User: The target is a cupin from Acetobacteraceae.

Target sequence: MPGMIHTHDKMIESRILTGQIKNVLYDVSAVTAGGQPVYEVAYAGNKYVRNTANVLQKTAERVRARVSNIQTLKAGDCYRIENHVYHEAIVPDDAVTATIVCMHSPSPGPIKVIGLDGYPEHLEFQRIERRAAEYMGFV

Starting minibinder: MTEAELAKKNFLEMFKEFKKKPGYSISVIFRVPHDQLSEKDKKDLSQVDQLSKDMLIYIDLDKEFN

Advisor: Every structure and every effect on binding discussed here is a computational prediction, not a measurement.

User: What happens if the binder has serine in place of Val48 and methionine in place of Glu64?

Advisor: Predicted binding is essentially unchanged, so the starting design remains the reference. Ser48 only grazes target Gln126, which valine rests against. Met64 gives up a salt bridge to target Arg131 and a hydrogen bond to Ala132, but lies against target Ala132 and Met136. The new nonpolar contact may offset the losses.

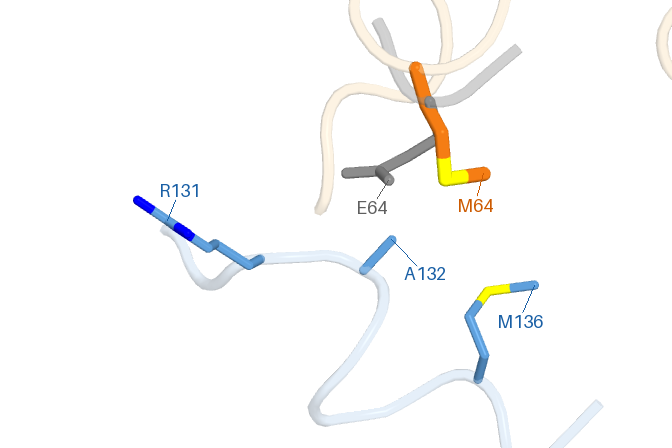
Methionine (orange) in place of binder Glu64 (gray), with target Arg131, Ala132 and Met136 in blue. The close-ups each come from a single predicted structure, whose polar contacts are dashed; some don't hold up in repeat predictions, and the text doesn't count them.

User: What about isoleucine in place of Tyr24 and valine in place of Asp41?

Advisor: This candidate comes out behind in the prediction. Ile24 sits closer to target Cys102 and His104, but the surrounding binder loop loses hydrogen bonds to target Lys10 and Ser105. Valine also cannot reproduce the aspartate's salt bridge to target Arg130 or its hydrogen bond to Tyr135. Either mutation could be responsible.

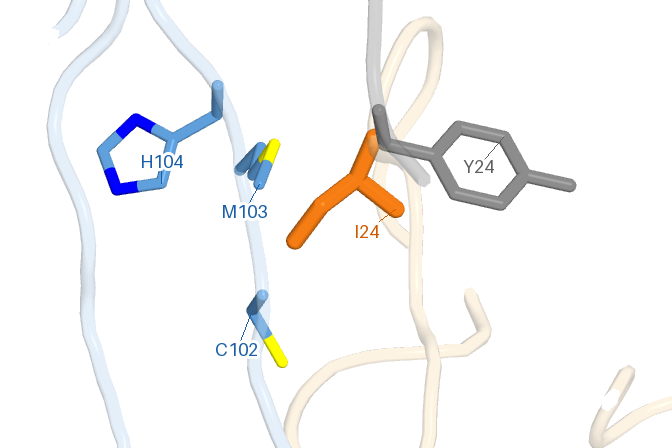
Isoleucine in place of binder Tyr24, with target Cys102, Met103 and His104.

User: And asparagine in place of Ser27?

Advisor: The modelled interaction gets stronger, and this becomes the reference. Both residues, in the binder's first strand, make the same backbone hydrogen bond with target Val101, so the benefit may be indirect. In the binder's first helix, Asn10 now hydrogen-bonds to target Arg15, and Phe11 reaches target Leu17.

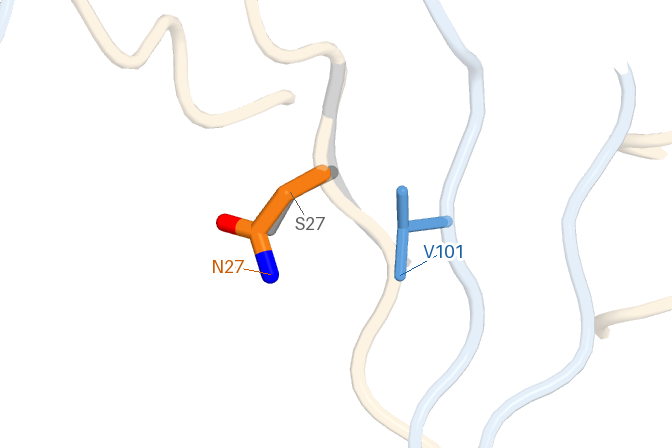
Asparagine in place of binder Ser27, beside target Val101.

User: How does methionine in place of Phe18 fare?

Advisor: Predicted binding is reduced. From the first helix, the phenylalanine ring covers target Glu13, Ser14, Ile100 and Cys102, whereas methionine retains only Glu13 and Cys102. A narrow, flexible chain probably fills this patch less well than a broad ring. Binder Asn10 also lets go of target Arg15.

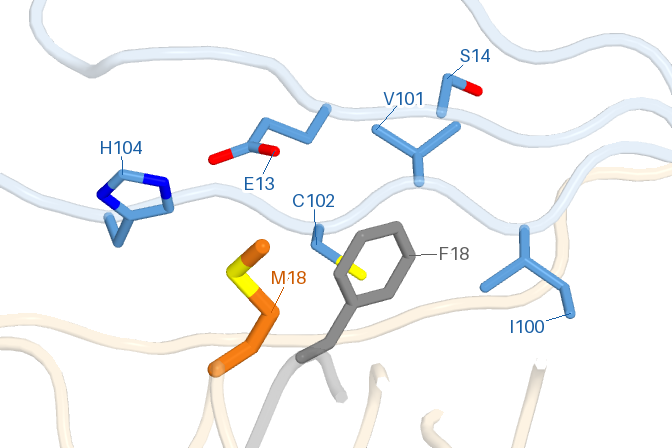
Methionine in place of binder Phe18, with target Glu13, Ser14, Ile100 and Cys102.

User: Suppose there is histidine in place of Asn27 and valine in place of Leu51.

Advisor: The pair is computed to be unfavorable. His27 preserves the backbone bond to target Val101. In the third helix, Leu51 touches target Met4, Tyr119 and Leu123, but the shorter valine reaches only Tyr119. Lost hydrophobic contact is a plausible cause, though histidine may contribute.

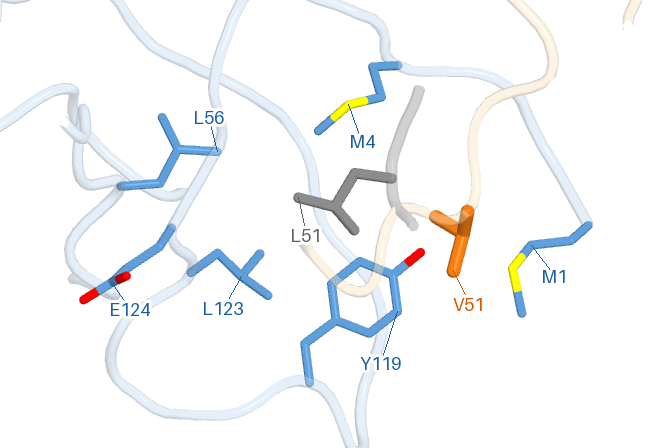
Valine in place of binder Leu51, with target Met4, Tyr119 and Leu123.

User: What does glutamine in place of Lys21 do?

Advisor: The modelled interaction gets weaker. This loop lysine forms a salt bridge with target Glu13 and lies along Cys102 and His104. Neutral glutamine keeps only the His104 contact, suggesting that lysine's charge and reach both help here.

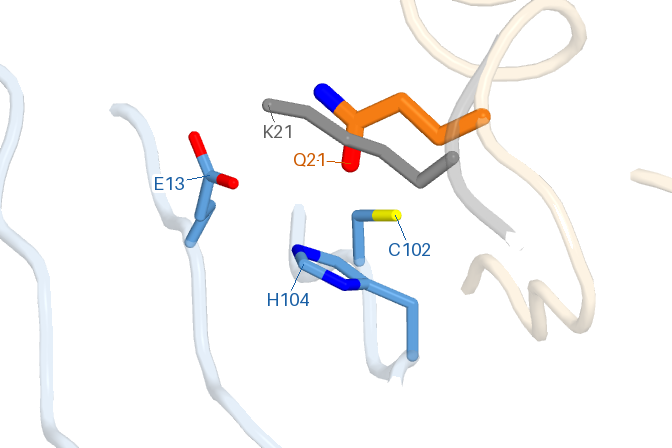
Glutamine in place of binder Lys21, with target Glu13, Cys102 and His104.

User: And leucine in place of Phe15?

Advisor: It scores far below the reference. Phe15, in the first helix, only brushes target Ile100, and leucine makes no lasting target contact, a difference too small to explain the drop. The ring may help position its helix, since binder Ala7 and Asn10 lose their contacts with target Leu17 and Arg15.

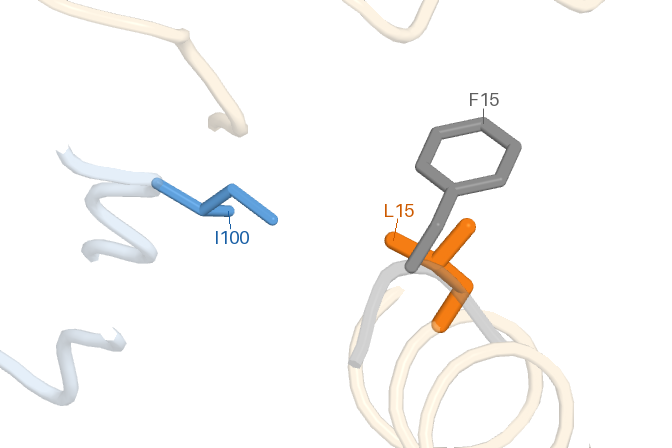
Leucine in place of binder Phe15, near target Ile100.

User: What about tyrosine in place of Val28 with aspartate in place of Met55?

Advisor: Predicted binding is sharply reduced. Contacts at these strand positions do not explain it: Tyr28 meets target Leu17, Ile100 and Met136 just as valine does, and neither residue at 55 steadily touches the target. A bulky ring or a new charge might disturb the binder's own fold.

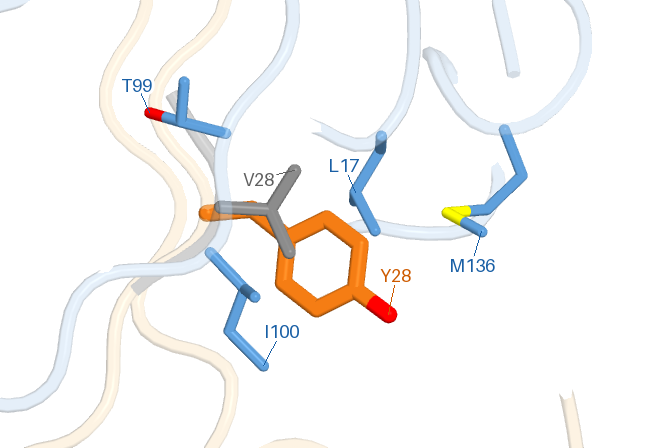
Tyrosine in place of binder Val28, with target Leu17, Ile100 and Met136.

User: How about leucine in place of Phe11 and isoleucine in place of Lys21?

Advisor: The prediction puts this candidate behind. Phe11 reaches from the first helix to target Leu17, Ile100, Met136, Phe138 and Val139, while leucine retains only Met136. Ile21 still touches target Glu13 but cannot form a salt bridge. That echoes the glutamine result, so the cost of Leu11 itself is uncertain.

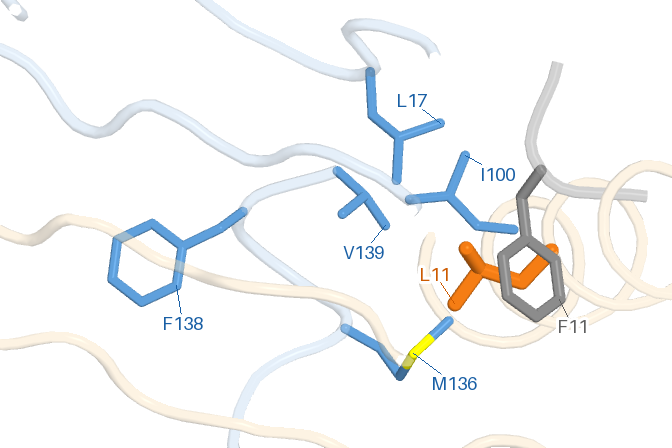
Leucine in place of binder Phe11, with target Leu17, Ile100, Met136, Phe138 and Val139.

User: What follows from threonine in place of Ile29 and tryptophan in place of Lys63?

Advisor: The modelled interaction gets much weaker. Thr29 maintains the first strand's backbone bond to target Thr99 but loses isoleucine's contact with target Val101. Neither residue at binder position 63 has a steady target partner. A smaller, polar side chain probably suits Val101 poorly, although the two mutations cannot be separated.

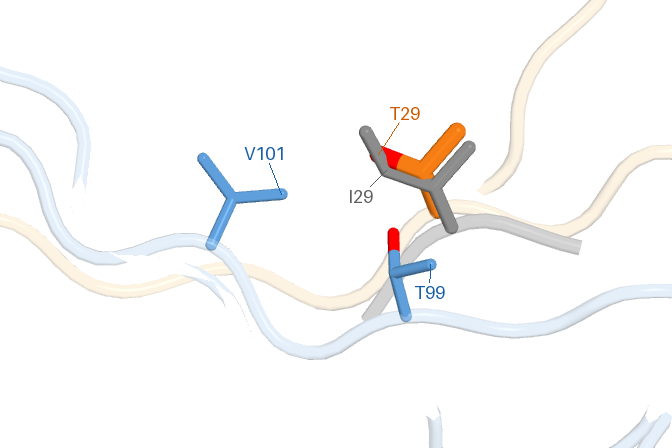
Threonine in place of binder Ile29, with target Thr99 and Val101.

User: And serine in place of Ala7?

Advisor: This mutation is computed to be unfavorable. Alanine's methyl group rests on target Leu17, while serine finds no stable partner, and binder Asn10 loses its bond to target Arg15. Serine is more polar and less inclined to form helices, either of which could loosen the first helix.

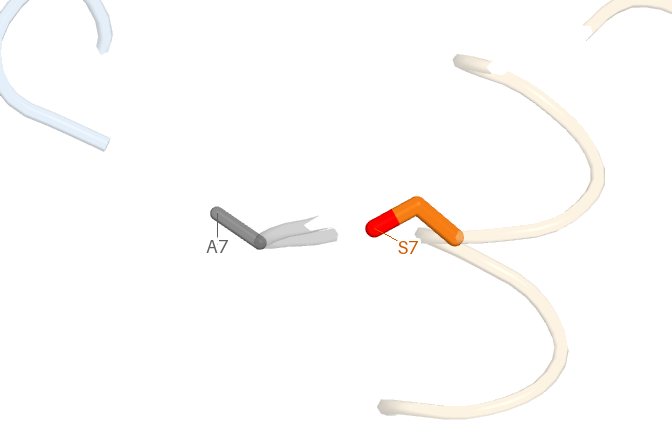
Serine in place of binder Ala7, with the old binder laid onto the new pose and no target residue close enough to draw.

User: What happens with glutamine in place of Ser25?

Advisor: It scores about level with the reference and is not kept. Glutamine preserves the first strand's backbone bond to target Met103 and adds a hydrogen bond to target Lys10. Losses elsewhere, including the bond from binder Ser52 to target Pro2, may cancel that gain.

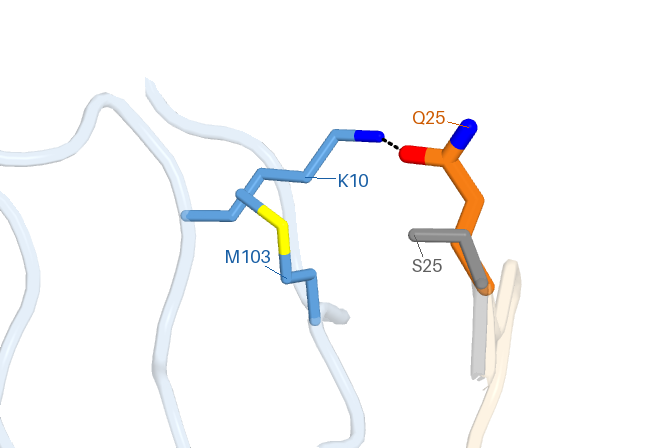
Glutamine in place of binder Ser25, with target Lys10 and Met103.

User: How do lysine in place of Pro22 and threonine in place of Ser46 fare?

Advisor: Predicted binding is improved, and both loop mutations enter the reference. Lys22 loses proline's backbone bond to target Ser105 and only skims His104. Thr46, however, settles against target Glu124, Phe125 and Gln126, where serine has no steady contact, and binder Gln47 gains a backbone bond to target Glu124. This closer fit seems the likelier source, though neither mutation appears alone.

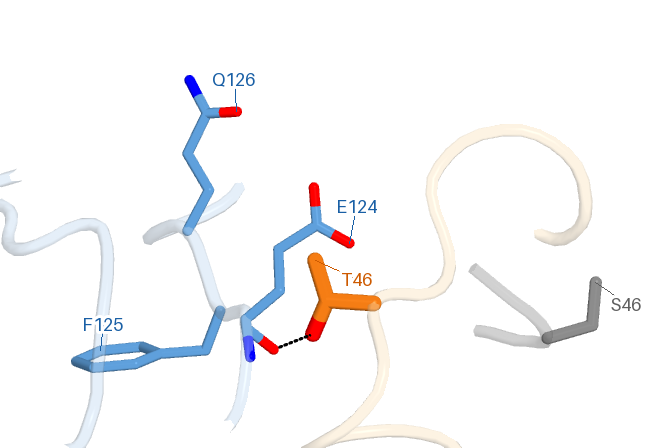
Threonine in place of binder Ser46, with target Glu124, Phe125 and Gln126 and the old binder laid onto the new pose.

User: What about phenylalanine in place of Glu3 and valine in place of Ile59?

Advisor: Together they score below the reference. Phe3, early in the first helix, finds target Val139, whereas glutamate has no regular partner. In the second strand, Val59 keeps target Arg131 and Ala132 but loses Arg130, Tyr135 and Met136. Shortening that side chain may cost more than the ring adds.

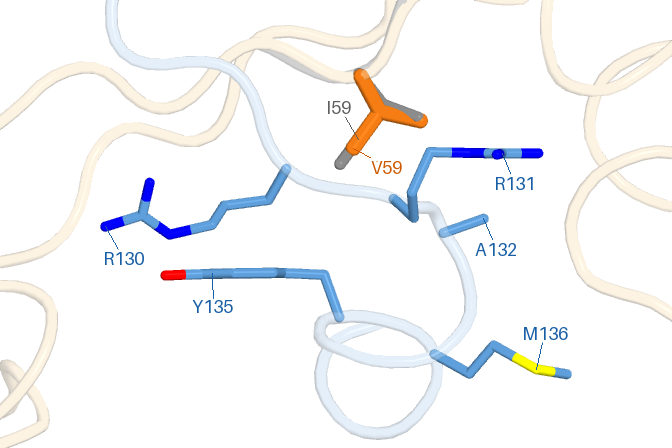
Valine in place of binder Ile59, with target Arg130, Arg131, Ala132, Tyr135 and Met136.

User: And leucine in place of Ile26?

Advisor: Predicted binding is about the same, so Ile26 stays. Both side chains touch target Ile100 from the first strand. Leucine adds target Cys102, while binder Phe18 loses target Ile100 and Val101, so contact seems to be merely redistributed.

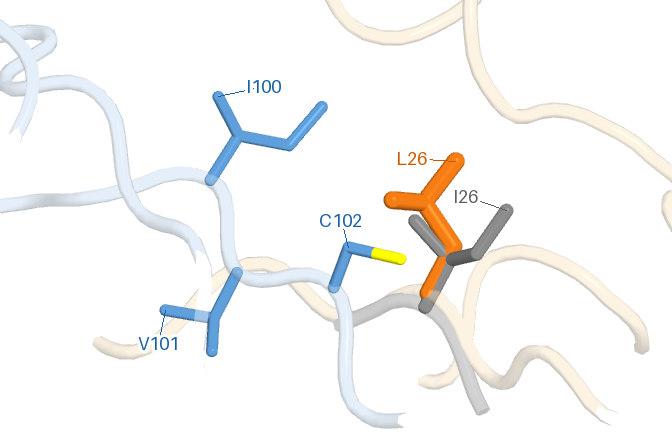
Leucine in place of binder Ile26, with target Ile100, Val101 and Cys102.

User: Suppose there is phenylalanine in place of both Asp35 and Tyr58.

Advisor: That candidate comes out far behind in the prediction. In its loop, Phe35 trades a faint contact with target Asp93 for one with Asp94. Phe58 keeps the second strand's backbone bonds to target Ile128 and Arg130 but fits less closely against Ile128. These modest shifts do not explain so large a drop; the missing hydroxyl or a nonpolar ring beside acidic residues might matter.

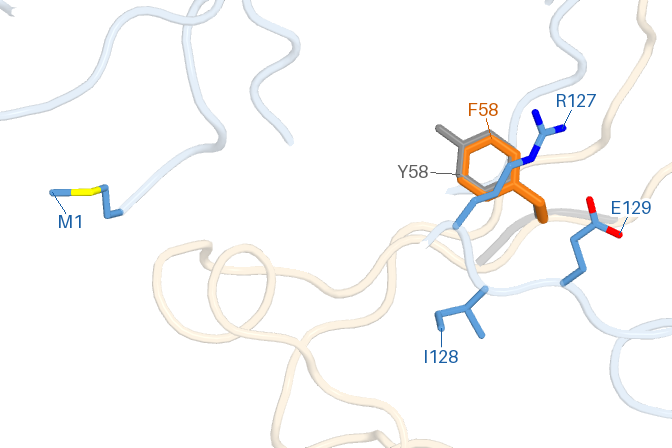
Phenylalanine in place of binder Tyr58, with target Arg127, Ile128 and Glu129.

User: What about phenylalanine in place of Glu3 with tyrosine in place of Phe11?

Advisor: The modelled interaction gets stronger, making this the reference. Unlike glutamate, Phe3 nestles against target Leu17, Thr18 and Ala98. Tyr11 gives up target Leu17, Met136 and Phe138 and just grazes Ile100, while binder Leu6 and Asn10 gain contact with target Leu17. The first helix appears to reseat. Since Phe3 sits differently in the Val59 candidate, its value may depend on the accompanying mutation.

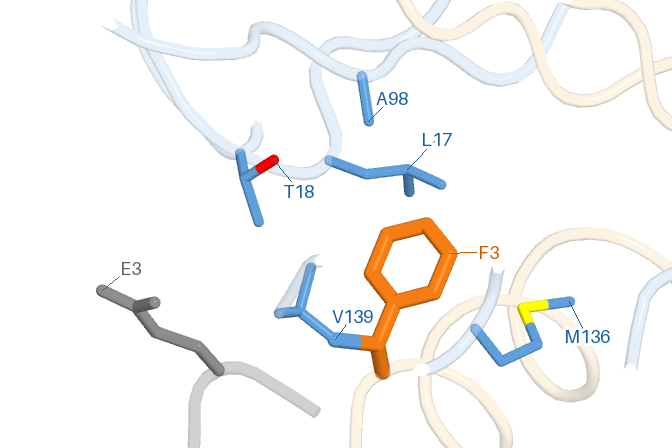
Phenylalanine in place of binder Glu3, with target Leu17, Thr18 and Ala98 and the old binder laid onto the new pose.

User: How about tryptophan in place of Glu13 and asparagine in place of Ile29?

Advisor: The pair is computed to be strongly unfavorable. Trp13 leans on target Arg15, but that arginine's salt bridges to binder Glu13 and Glu17 in the first helix disappear. Asn29, like threonine, holds the backbone bond to target Thr99 while losing Val101. Both losses plausibly contribute.

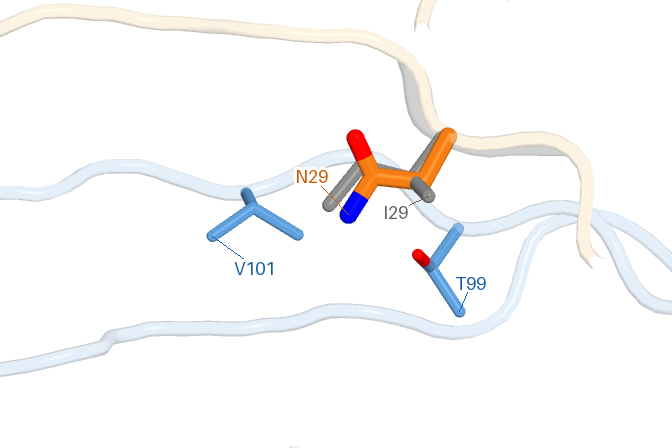
Asparagine in place of binder Ile29, with target Thr99 and Val101.

User: And glutamate in place of Lys22 with tyrosine in place of Asp54?

Advisor: Predicted binding hardly changes, and neither is kept. Glu22 retains the backbone bond to target Ser105, which Lys22 makes in the current reference, and adds contact with Pro106. In the second strand, Asp54 only brushes target Pro2 and Val91, whereas tyrosine rests on both and hydrogen-bonds to the backbone of target Gly3 and Ala89. Losing the salt bridge between binder Glu17 and target Arg15 may offset these additions.

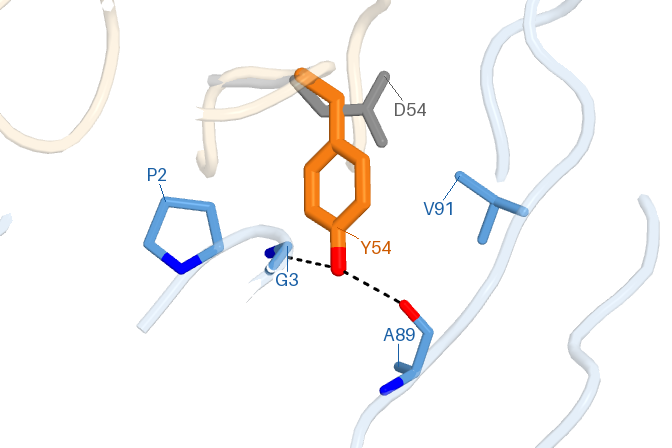
Tyrosine in place of binder Asp54, with target Pro2, Gly3, Ala89 and Val91.

User: Which design is best overall?

Advisor: The one carrying Phe3, Tyr11, Lys22, Asn27 and Thr46. It comes out far ahead of the start in the prediction, with a confidently modelled interface.

Its sequence: MTFAELAKKNYLEMFKEFKKKKGYSINVIFRVPHDQLSEKDKKDLTQVDQLSKDMLIYIDLDKEFN

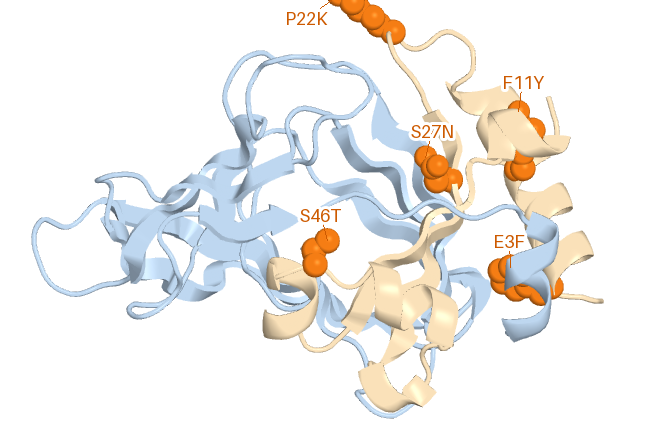
The whole final complex, with the target in pale blue, the binder in pale orange and the side chains that differ from the start as orange spheres.

User: So what does this target want from a binder?

Advisor: The predictions favor backbone pairing supported by well-fitted nonpolar side chains. Binder positions 25, 27, 29 and 31 pair with target Met103, Val101, Thr99 and Thr97, with asparagine preferred over serine at 27, and binder Tyr58 pairs with target Ile128 and Arg130. Paired mutations suggest keeping isoleucine at 29 and 59, leucine at 51 and threonine at 46.

On the binder's first helix, they favor phenylalanine at 15 and 18, and Phe3 against target Leu17 when accompanied by Tyr11. Complementary charges also appear useful: binder Glu13 and Glu17 near target Arg15, binder Asp41 near target Arg130, and binder Lys21 near target Glu13.

The predictions argue against polar residues at 29, trimming well-seated hydrophobic side chains and removing those charge pairs. They also advise against judging by target contacts alone: extra contacts from 25 or 54 bring no clear gain, while replacing the scarcely engaged Phe15 greatly reduces predicted binding.